# Nanobody recognition of a bacterial Rieske iron-sulfur subunit

The target is the Rieske iron-sulfur subunit of a bacterial cytochrome bc1 complex, or a portion of it: MQQGVVALYQRCVHLGCRVPWCLSSQWFECPCHGSRYDHVGEQKRGPAPRGMDRFVVSVQGGSVFVDTKTVIIGPPIGTNTTGQDPEGPHCNGEASAG

The starting binder is a 126-residue nanobody: EVQLVESGGGVVQPGGSLRLSCAASGFTFSSYDMYWYRQAAGIERELIASIAYDGGTDYVKSVKGRFTISRDNSENTMYLQMNSLRAEDTGLYYCAKSPFAGDIVVAYDPRLYLYWGQGTLVTVSS

Predicted structure:
Amino acid sequence: MQQGVVALYQRCVHLGCRVPWCLSSQWFECPCHGSRYDHVGEQKRGPAPRGMDRFVVSVQGGSVFVDTKTVIIGPPIGTNTTGQDPEGPHCNGEASAG
Amino acid sequence: EVQLVESGGGVVQPGGSLRLSCAASGFTFSSYDMYWYRQAAGIERELIASIAYDGGTDYVKSVKGRFTISRDNSENTMYLQMNSLRAEDTGLYYCAKSPFAGDIVVAYDPRLYLYWGQGTLVTVSS
Repeated sequence: MQQGVVALYQRCVHLGCRVPWCLSSQWFECPCHGSRYDHVGEQKRGPAPRGMDRFVVSVQGGSVFVDTKTVIIGPPIGTNTTGQDPEGPHCNGEASAG
Repeated sequence: EVQLVESGGGVVQPGGSLRLSCAASGFTFSSYDMYWYRQAAGIERELIASIAYDGGTDYVKSVKGRFTISRDNSENTMYLQMNSLRAEDTGLYYCAKSPFAGDIVVAYDPRLYLYWGQGTLVTVSS
């Protein structure tokens, strides 16, 4: 099993907002409606219906290339291959009602 | 070859303003997302603002409302306008370029494979 470089489409699966990386939580955190994804793009919270879509990556001559013509649909809600919890405070508001 | 050259750093009193510039060359500037990061002594670099190839912007909470990122594709230059500066804004400010054109980011740690400038120092002293 090869641990390759993974390239993610950095648009939220919910409504297409750009999804910045949050250094404190080490997650991708959408500012629009609160979707959250772990560091490999697996959905953790919010309205997005799946994880972030991704692209095939290859390494040639020490350079990293991405094939943007083939989009791999992101994994379903509940996929958790990393076991990653937030590693610190979220960057977007913790607008929990409770 | 990709080159990113930051400028505009300096010493400023709290509450003051600075405008940073990042001159870019060696790639099609208008096709790539660009970032400002900063690094205080003893702390890892932190993302503070991003600007997409199509002009969309995002900010971390600690600078939102005080800092404005912008780009001028005709001049291959990105800017960071910093207002209401605080002592905690002191640090080395880096311009960074995404490794891929468009809306593509390296997973696990998006700081991997970014292209970096050498940084410009901002000191906010009372």

Numbering runs sequentially along each chain, without an antibody scheme. The site centres on the target strand from V5 to Y9, flanked by hydrophobic residues (W21, F28, F55, V64, V66) and two loop arginines, R11 and R18. The binder's CDR3 pairs with this strand through backbone hydrogen bonds. All structures and changes in affinity described here come from computation, not from measurement.

Each variant is compared with its parent sequence, the best design up to that point.

## 1. V105L+P110L

Placing V105L+P110L in CDR3 lowers predicted affinity. In the parent, V105 hydrogen-bonds to the backbone of target L8 and rests against L8, Q10 and F28, while P110 meets target W21. The variant has no reliable modelled position. Valine may suit strand pairing better than leucine, but either replacement could be responsible.

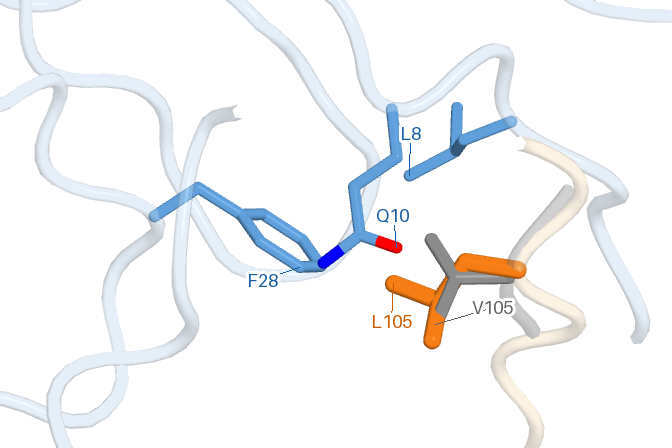
V105L beside target L8, Q10 and F28, with the old side chain gray, the new one orange and target residues blue. The close-ups each come from a single predicted structure, whose polar contacts are dashed; only those that persist from model to model count as bonds in the text.

## 2. A107M

Predicted affinity is lower with A107M. The CDR3 alanine pairs with the backbone of target V6 and touches V6 and L8. The methionine variant cannot be placed with confidence, so its contacts offer no explanation.

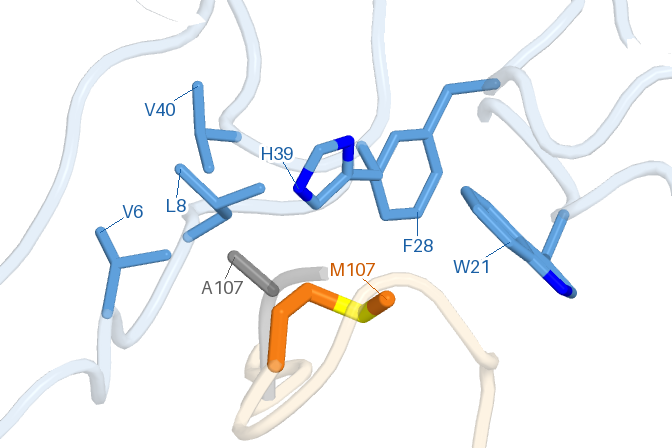
A107M among target V6, L8, W21 and F28.

## 3. V106Y

V106Y leaves predicted affinity essentially unchanged, and the parent is kept. This CDR3 valine only grazes target V5 and V6, whereas tyrosine lies against V5 and V64. The fuller contact brings no evident benefit.

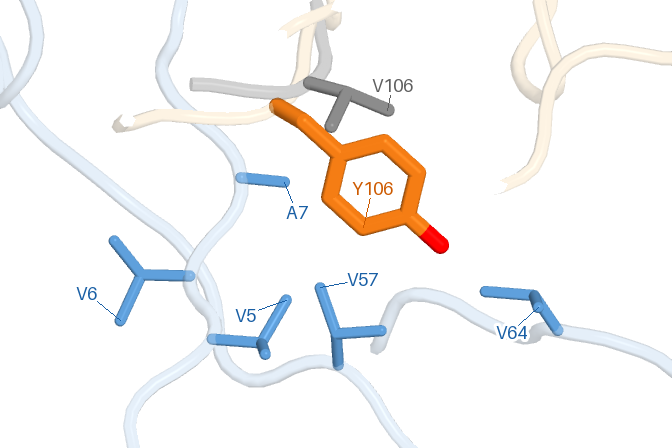
V106Y near target V5, V6 and V64.

## 4. D58L

The CDR2 replacement D58L gives lower predicted affinity. Aspartate rests on target P20 in the parent, and no dependable complex emerges with leucine. The position may prefer a polar side chain.

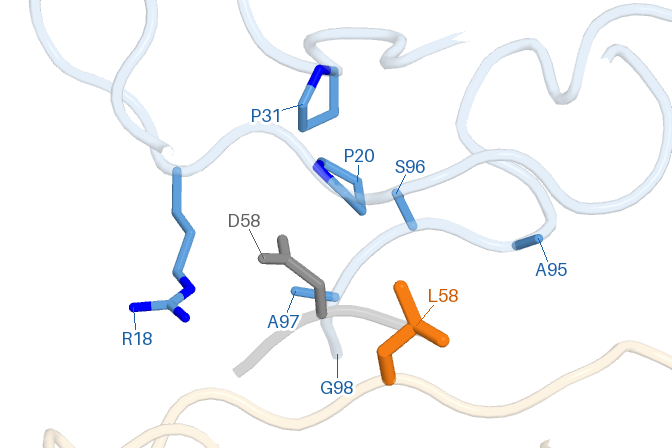
D58L near target R18, P20 and P31.

## 5. D109R+L112I

With D109R+L112I, predicted affinity falls. Neither CDR3 residue touches the target consistently in this parent, and the variant's placement is uncertain. The contacts leave the loss unexplained.

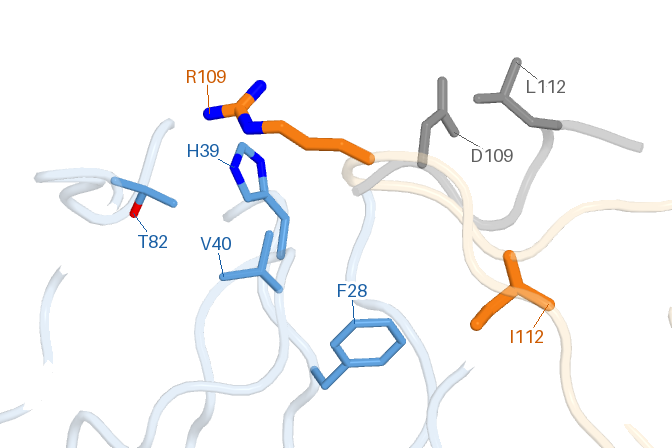
D109R+L112I overlaid on the parent's pose, near target F28, H39 and V40.

## 6. D103N

D103N reduces predicted affinity. In CDR3, D103 forms salt bridges with target R11 and R18, lies against Y9 and bonds to the backbone of Q10. Asparagine is similar in size but neutral, so the missing charge is the likely cause, although the variant yields no trustworthy structure.

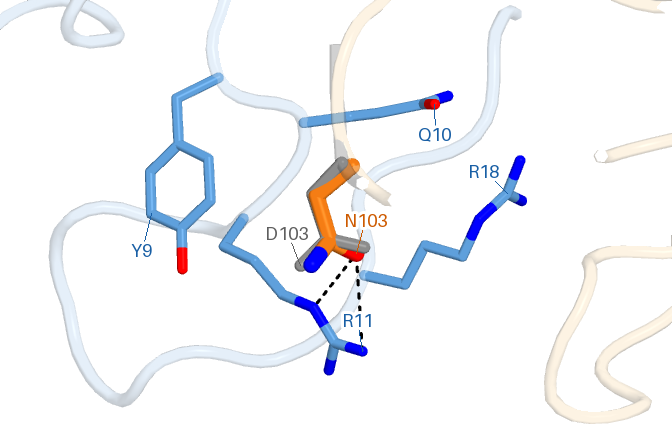
D103N with target Y9, Q10, R11 and R18.

## 7. Y108I+R111W

The CDR3 variant Y108I+R111W has lower predicted affinity. Y108 originally leans on target H39 and bonds to its backbone, while R111 touches target L23. The new residues cannot be located reliably, and their effects cannot be separated.

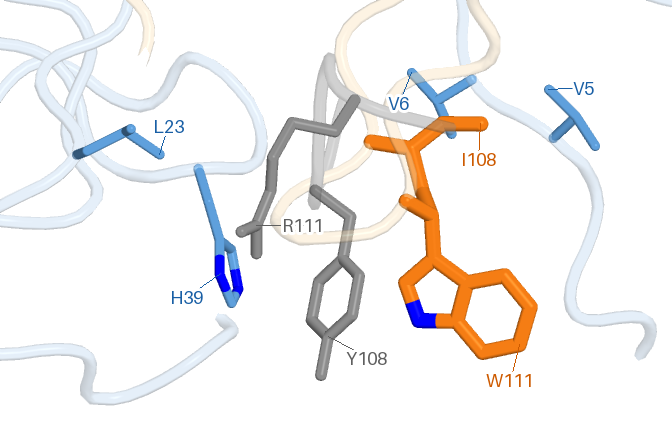
Y108I+R111W overlaid on the parent's pose, near target V5, L23 and H39.

## 8. D33Y+V105W

Predicted affinity drops with D33Y+V105W, and the bound arrangement is unresolved. Tyrosine cannot keep the salt bridge from D33, in CDR1, to target R18. Tryptophan may also be too large for valine's place against target L8, Q10 and F28.

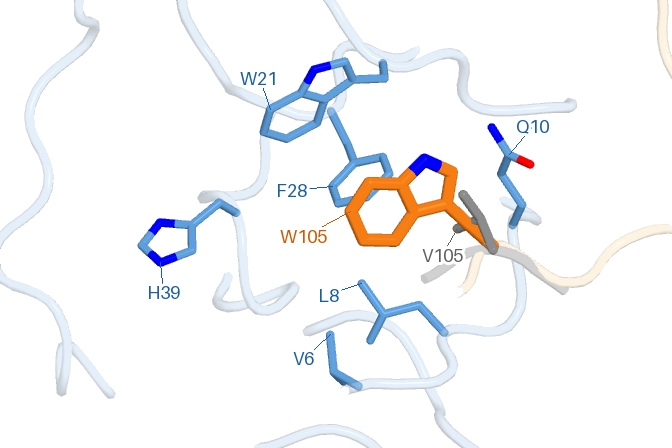
V105W beside target L8, Q10, W21 and F28.

## 9. A107W+Y108W

A107W+Y108W lowers predicted affinity, so the starting design remains the parent sequence. A107 and Y108 make backbone bonds to target V6 and H39, respectively. Adjacent tryptophans might disturb this pairing, but no convincing model is available to show it.

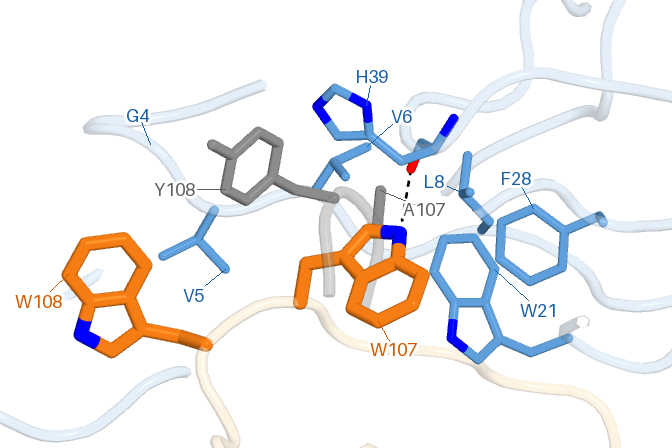
A107W+Y108W near target V5, V6, W21 and H39.

## 10. P99L+A107M

P99L+A107M gives far higher predicted affinity and becomes the parent sequence. Near the start of CDR3, P99 has no persistent target contact, but leucine reaches target V64. M107 keeps the backbone bond and packing with target V6, and exchanges alanine's contact with L8 for the rings of W21 and F28.

Elsewhere, framework V60 meets target L23, and binder D109 touches target M1 and bonds to the backbone of G4. The backbone bond from binder Y108 to target H39 disappears.

Because A107M alone is unfavorable, P99L makes the difference when methionine is present. Removing proline may free the loop to seat the flexible, nonpolar methionine against the aromatic rings. The effect of P99L by itself is unknown.

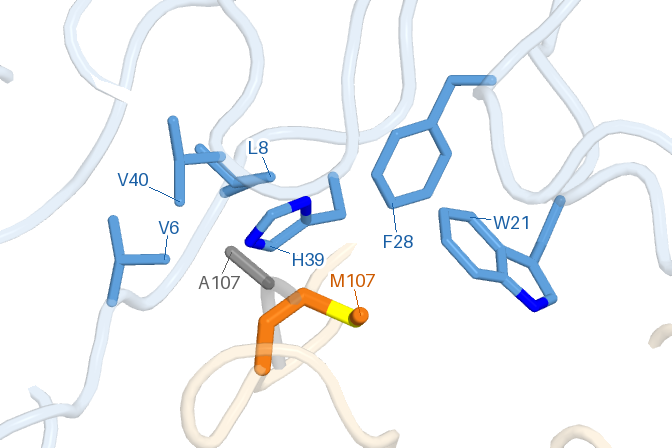
A107M with target V6, W21, F28 and H39.

## 11. L114V

Predicted affinity is higher with L114V, which is carried forward. Neither side chain at this CDR3 position makes lasting contact with the target. An effect on loop shape is possible, but the contacts do not account for the gain.

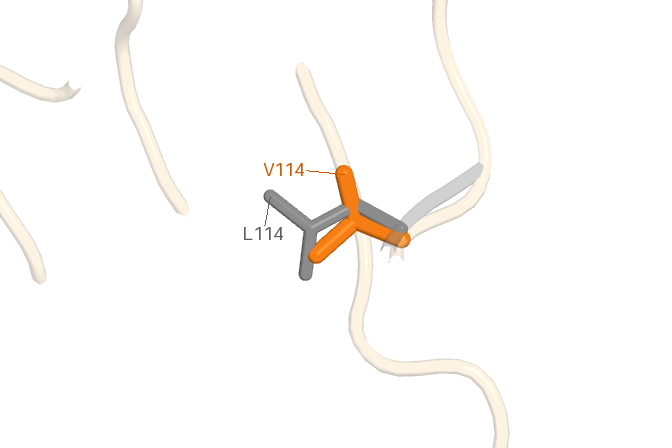
L114V, with no target residue close enough to draw.

## 12. D58V+M107R

D58V+M107R makes predicted affinity far lower. In the current parent, D58 touches target L23 and hydrogen-bonds to its backbone, a bond that valine's side chain cannot make. Arginine would bring charge to the nonpolar target patch of V6, W21 and F28. Either could matter, and the variant's geometry remains uncertain.

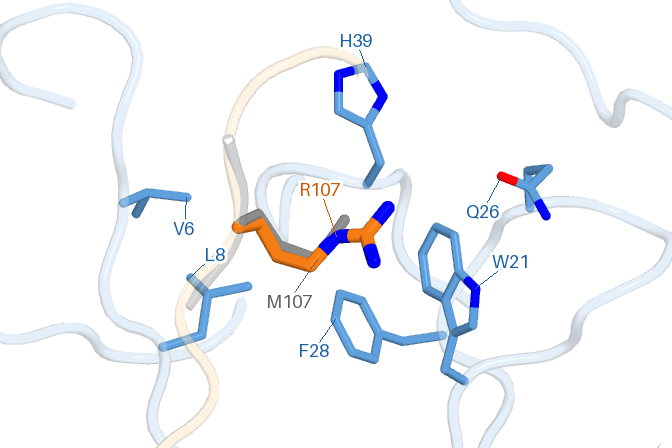
M107R near target V6, W21 and F28.

## 13. I104F+V105F

Predicted affinity falls steeply with I104F+V105F. The parent's I104 lies on target F55, and V105 on L8, Q10 and F28. No credible complex is obtained, perhaps because the rings crowd a stretch of CDR3 suited to compact, β-branched residues.

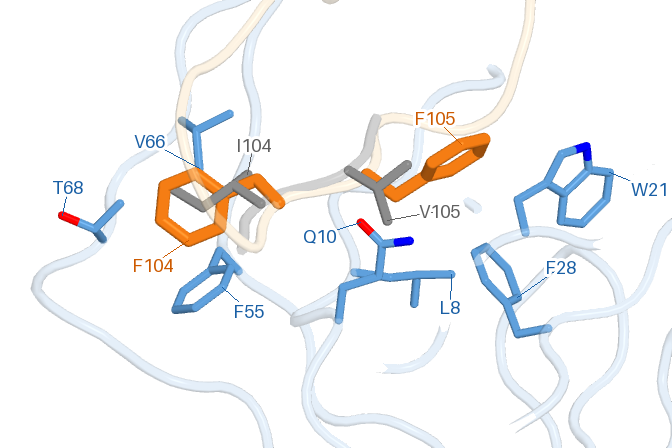
I104F+V105F among target L8, Q10, F28 and F55.

## 14. V105Y+D109N

For V105Y+D109N, predicted affinity is much lower, with no well-defined binding mode. The parent's D109 hydrogen-bonds to target H39 and the G4 backbone, which asparagine could in principle also do. Crowding of target L8 and F28 by tyrosine is plausible, since every enlargement of V105 accompanies a loss, though always alongside another replacement.

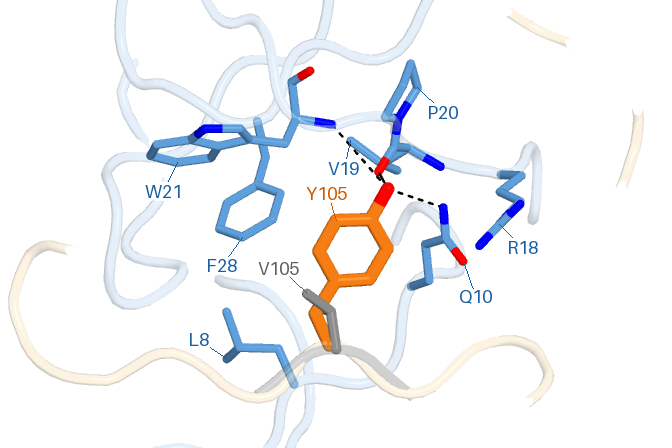
V105Y near target L8, Q10 and F28.

## 15. M107P+P110R

M107P+P110R has lower predicted affinity than its parent. Proline at 107 retains the backbone bond to target V6 and adds L8 and H39, but loses W21. R110 keeps proline's contact with target H39, reaches Q84 and forms a salt bridge with E87.

Binder G102 and Y113 gain contacts with target R18 and V5, respectively. However, binder Y108 leaves target G4, and D109 loses its bonds to G4 and H39. These losses seem to outweigh the new interactions.

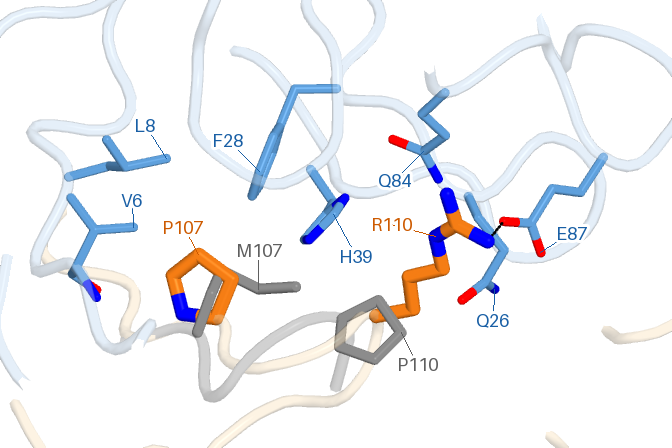
M107P+P110R with target V6, F28, H39, Q84 and E87.

## 16. F100D+Y108T

Predicted affinity is far lower with F100D+Y108T. In CDR3, F100 covers target V64 and V66, whereas aspartate only brushes V66. Y108 rests on target G4 and V5, which threonine scarcely reaches. Binder D109 also loses its bond to G4, although I104 gains target T68. Reduced packing at either or both replaced positions probably explains the decline.

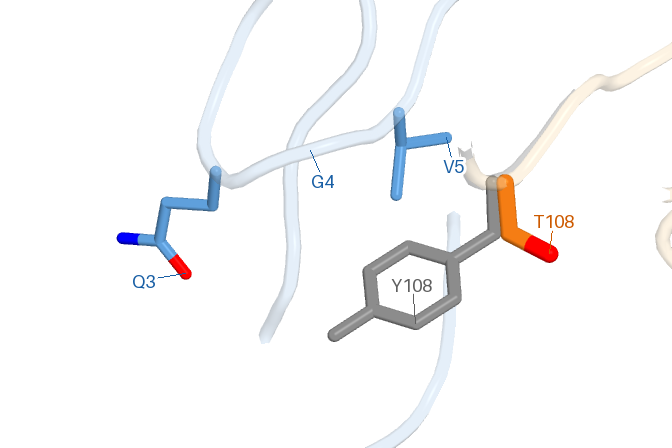
Y108T beside target Q3, G4 and V5.

## 17. D109R+L112I

Applied to the current parent, D109R+L112I raises predicted affinity and is kept. R109 preserves the backbone bond to target G4 but gives up aspartate's bond to H39, and I112 lies on target W21 as leucine does. Binder G102 gains a backbone hydrogen bond to target R18, and M107 now touches H39.

The same pair is unfavorable in variant 5, whose parent has no steady contact at either position. The intervening replacements may have repositioned the loop so that the pair becomes useful.

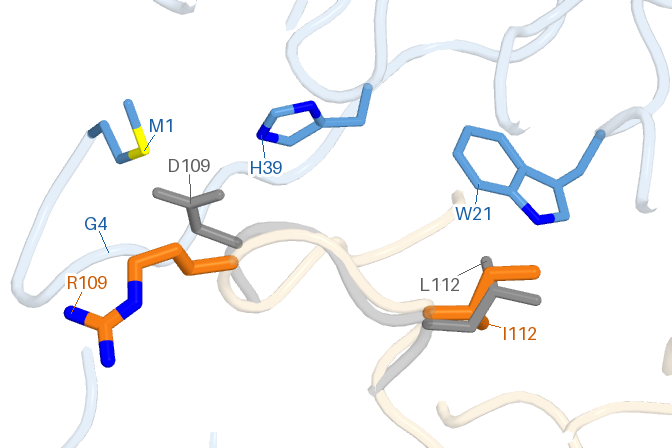
D109R+L112I near target G4, W21 and H39.

## The resulting design and the preferences of the site

The best design carries P99L+A107M+D109R+L112I+L114V, with a confidently modelled interface and far higher predicted affinity than the start: EVQLVESGGGVVQPGGSLRLSCAASGFTFSSYDMYWYRQAAGIERELIASIAYDGGTDYVKSVKGRFTISRDNSENTMYLQMNSLRAEDTGLYYCAKSLFAGDIVVMYRPRIYVYWGQGTLVTVSS

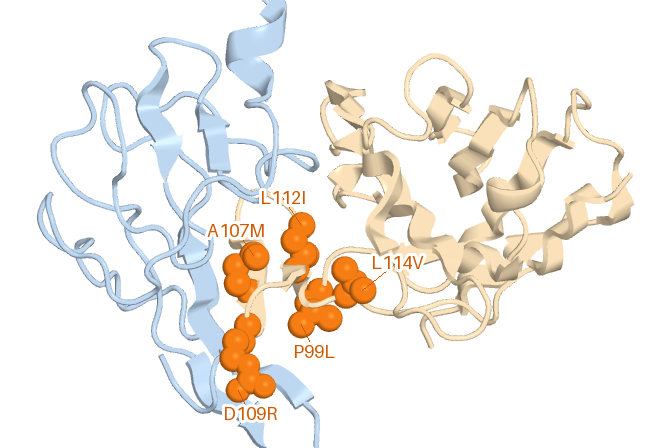
The final complex, with the target pale blue, the binder pale orange and the replaced side chains as orange spheres.

The predictions favor a CDR3 whose backbone at 103, 105, 107 and 109 pairs with target Q10, L8, V6 and G4, respectively. Acidic residues suit the target's arginines, with D103 bridging R11 and R18 and D33 engaging R18. Aspartate is also preferred at binder position 58, beside target L23.

The remaining preferences are mostly hydrophobic and rest largely on paired replacements. Binder L99 and F100 cover the target's V64 and V66 patch, β-branched I104 and V105 meet F55 and F28, and Y108 lies over G4 and V5. Methionine at 107 suits target W21 and F28 when accompanied by L99, and in that setting V114 and then R109 with I112 add predicted affinity.

The predictions disfavor neutralizing D103 or making position 58 hydrophobic. Less directly, they argue against enlarging 104 and 105, putting charge at 100 or 107, and shrinking Y108. A replacement is best judged within the loop that carries it, because its predicted effect can reverse when its neighbours change.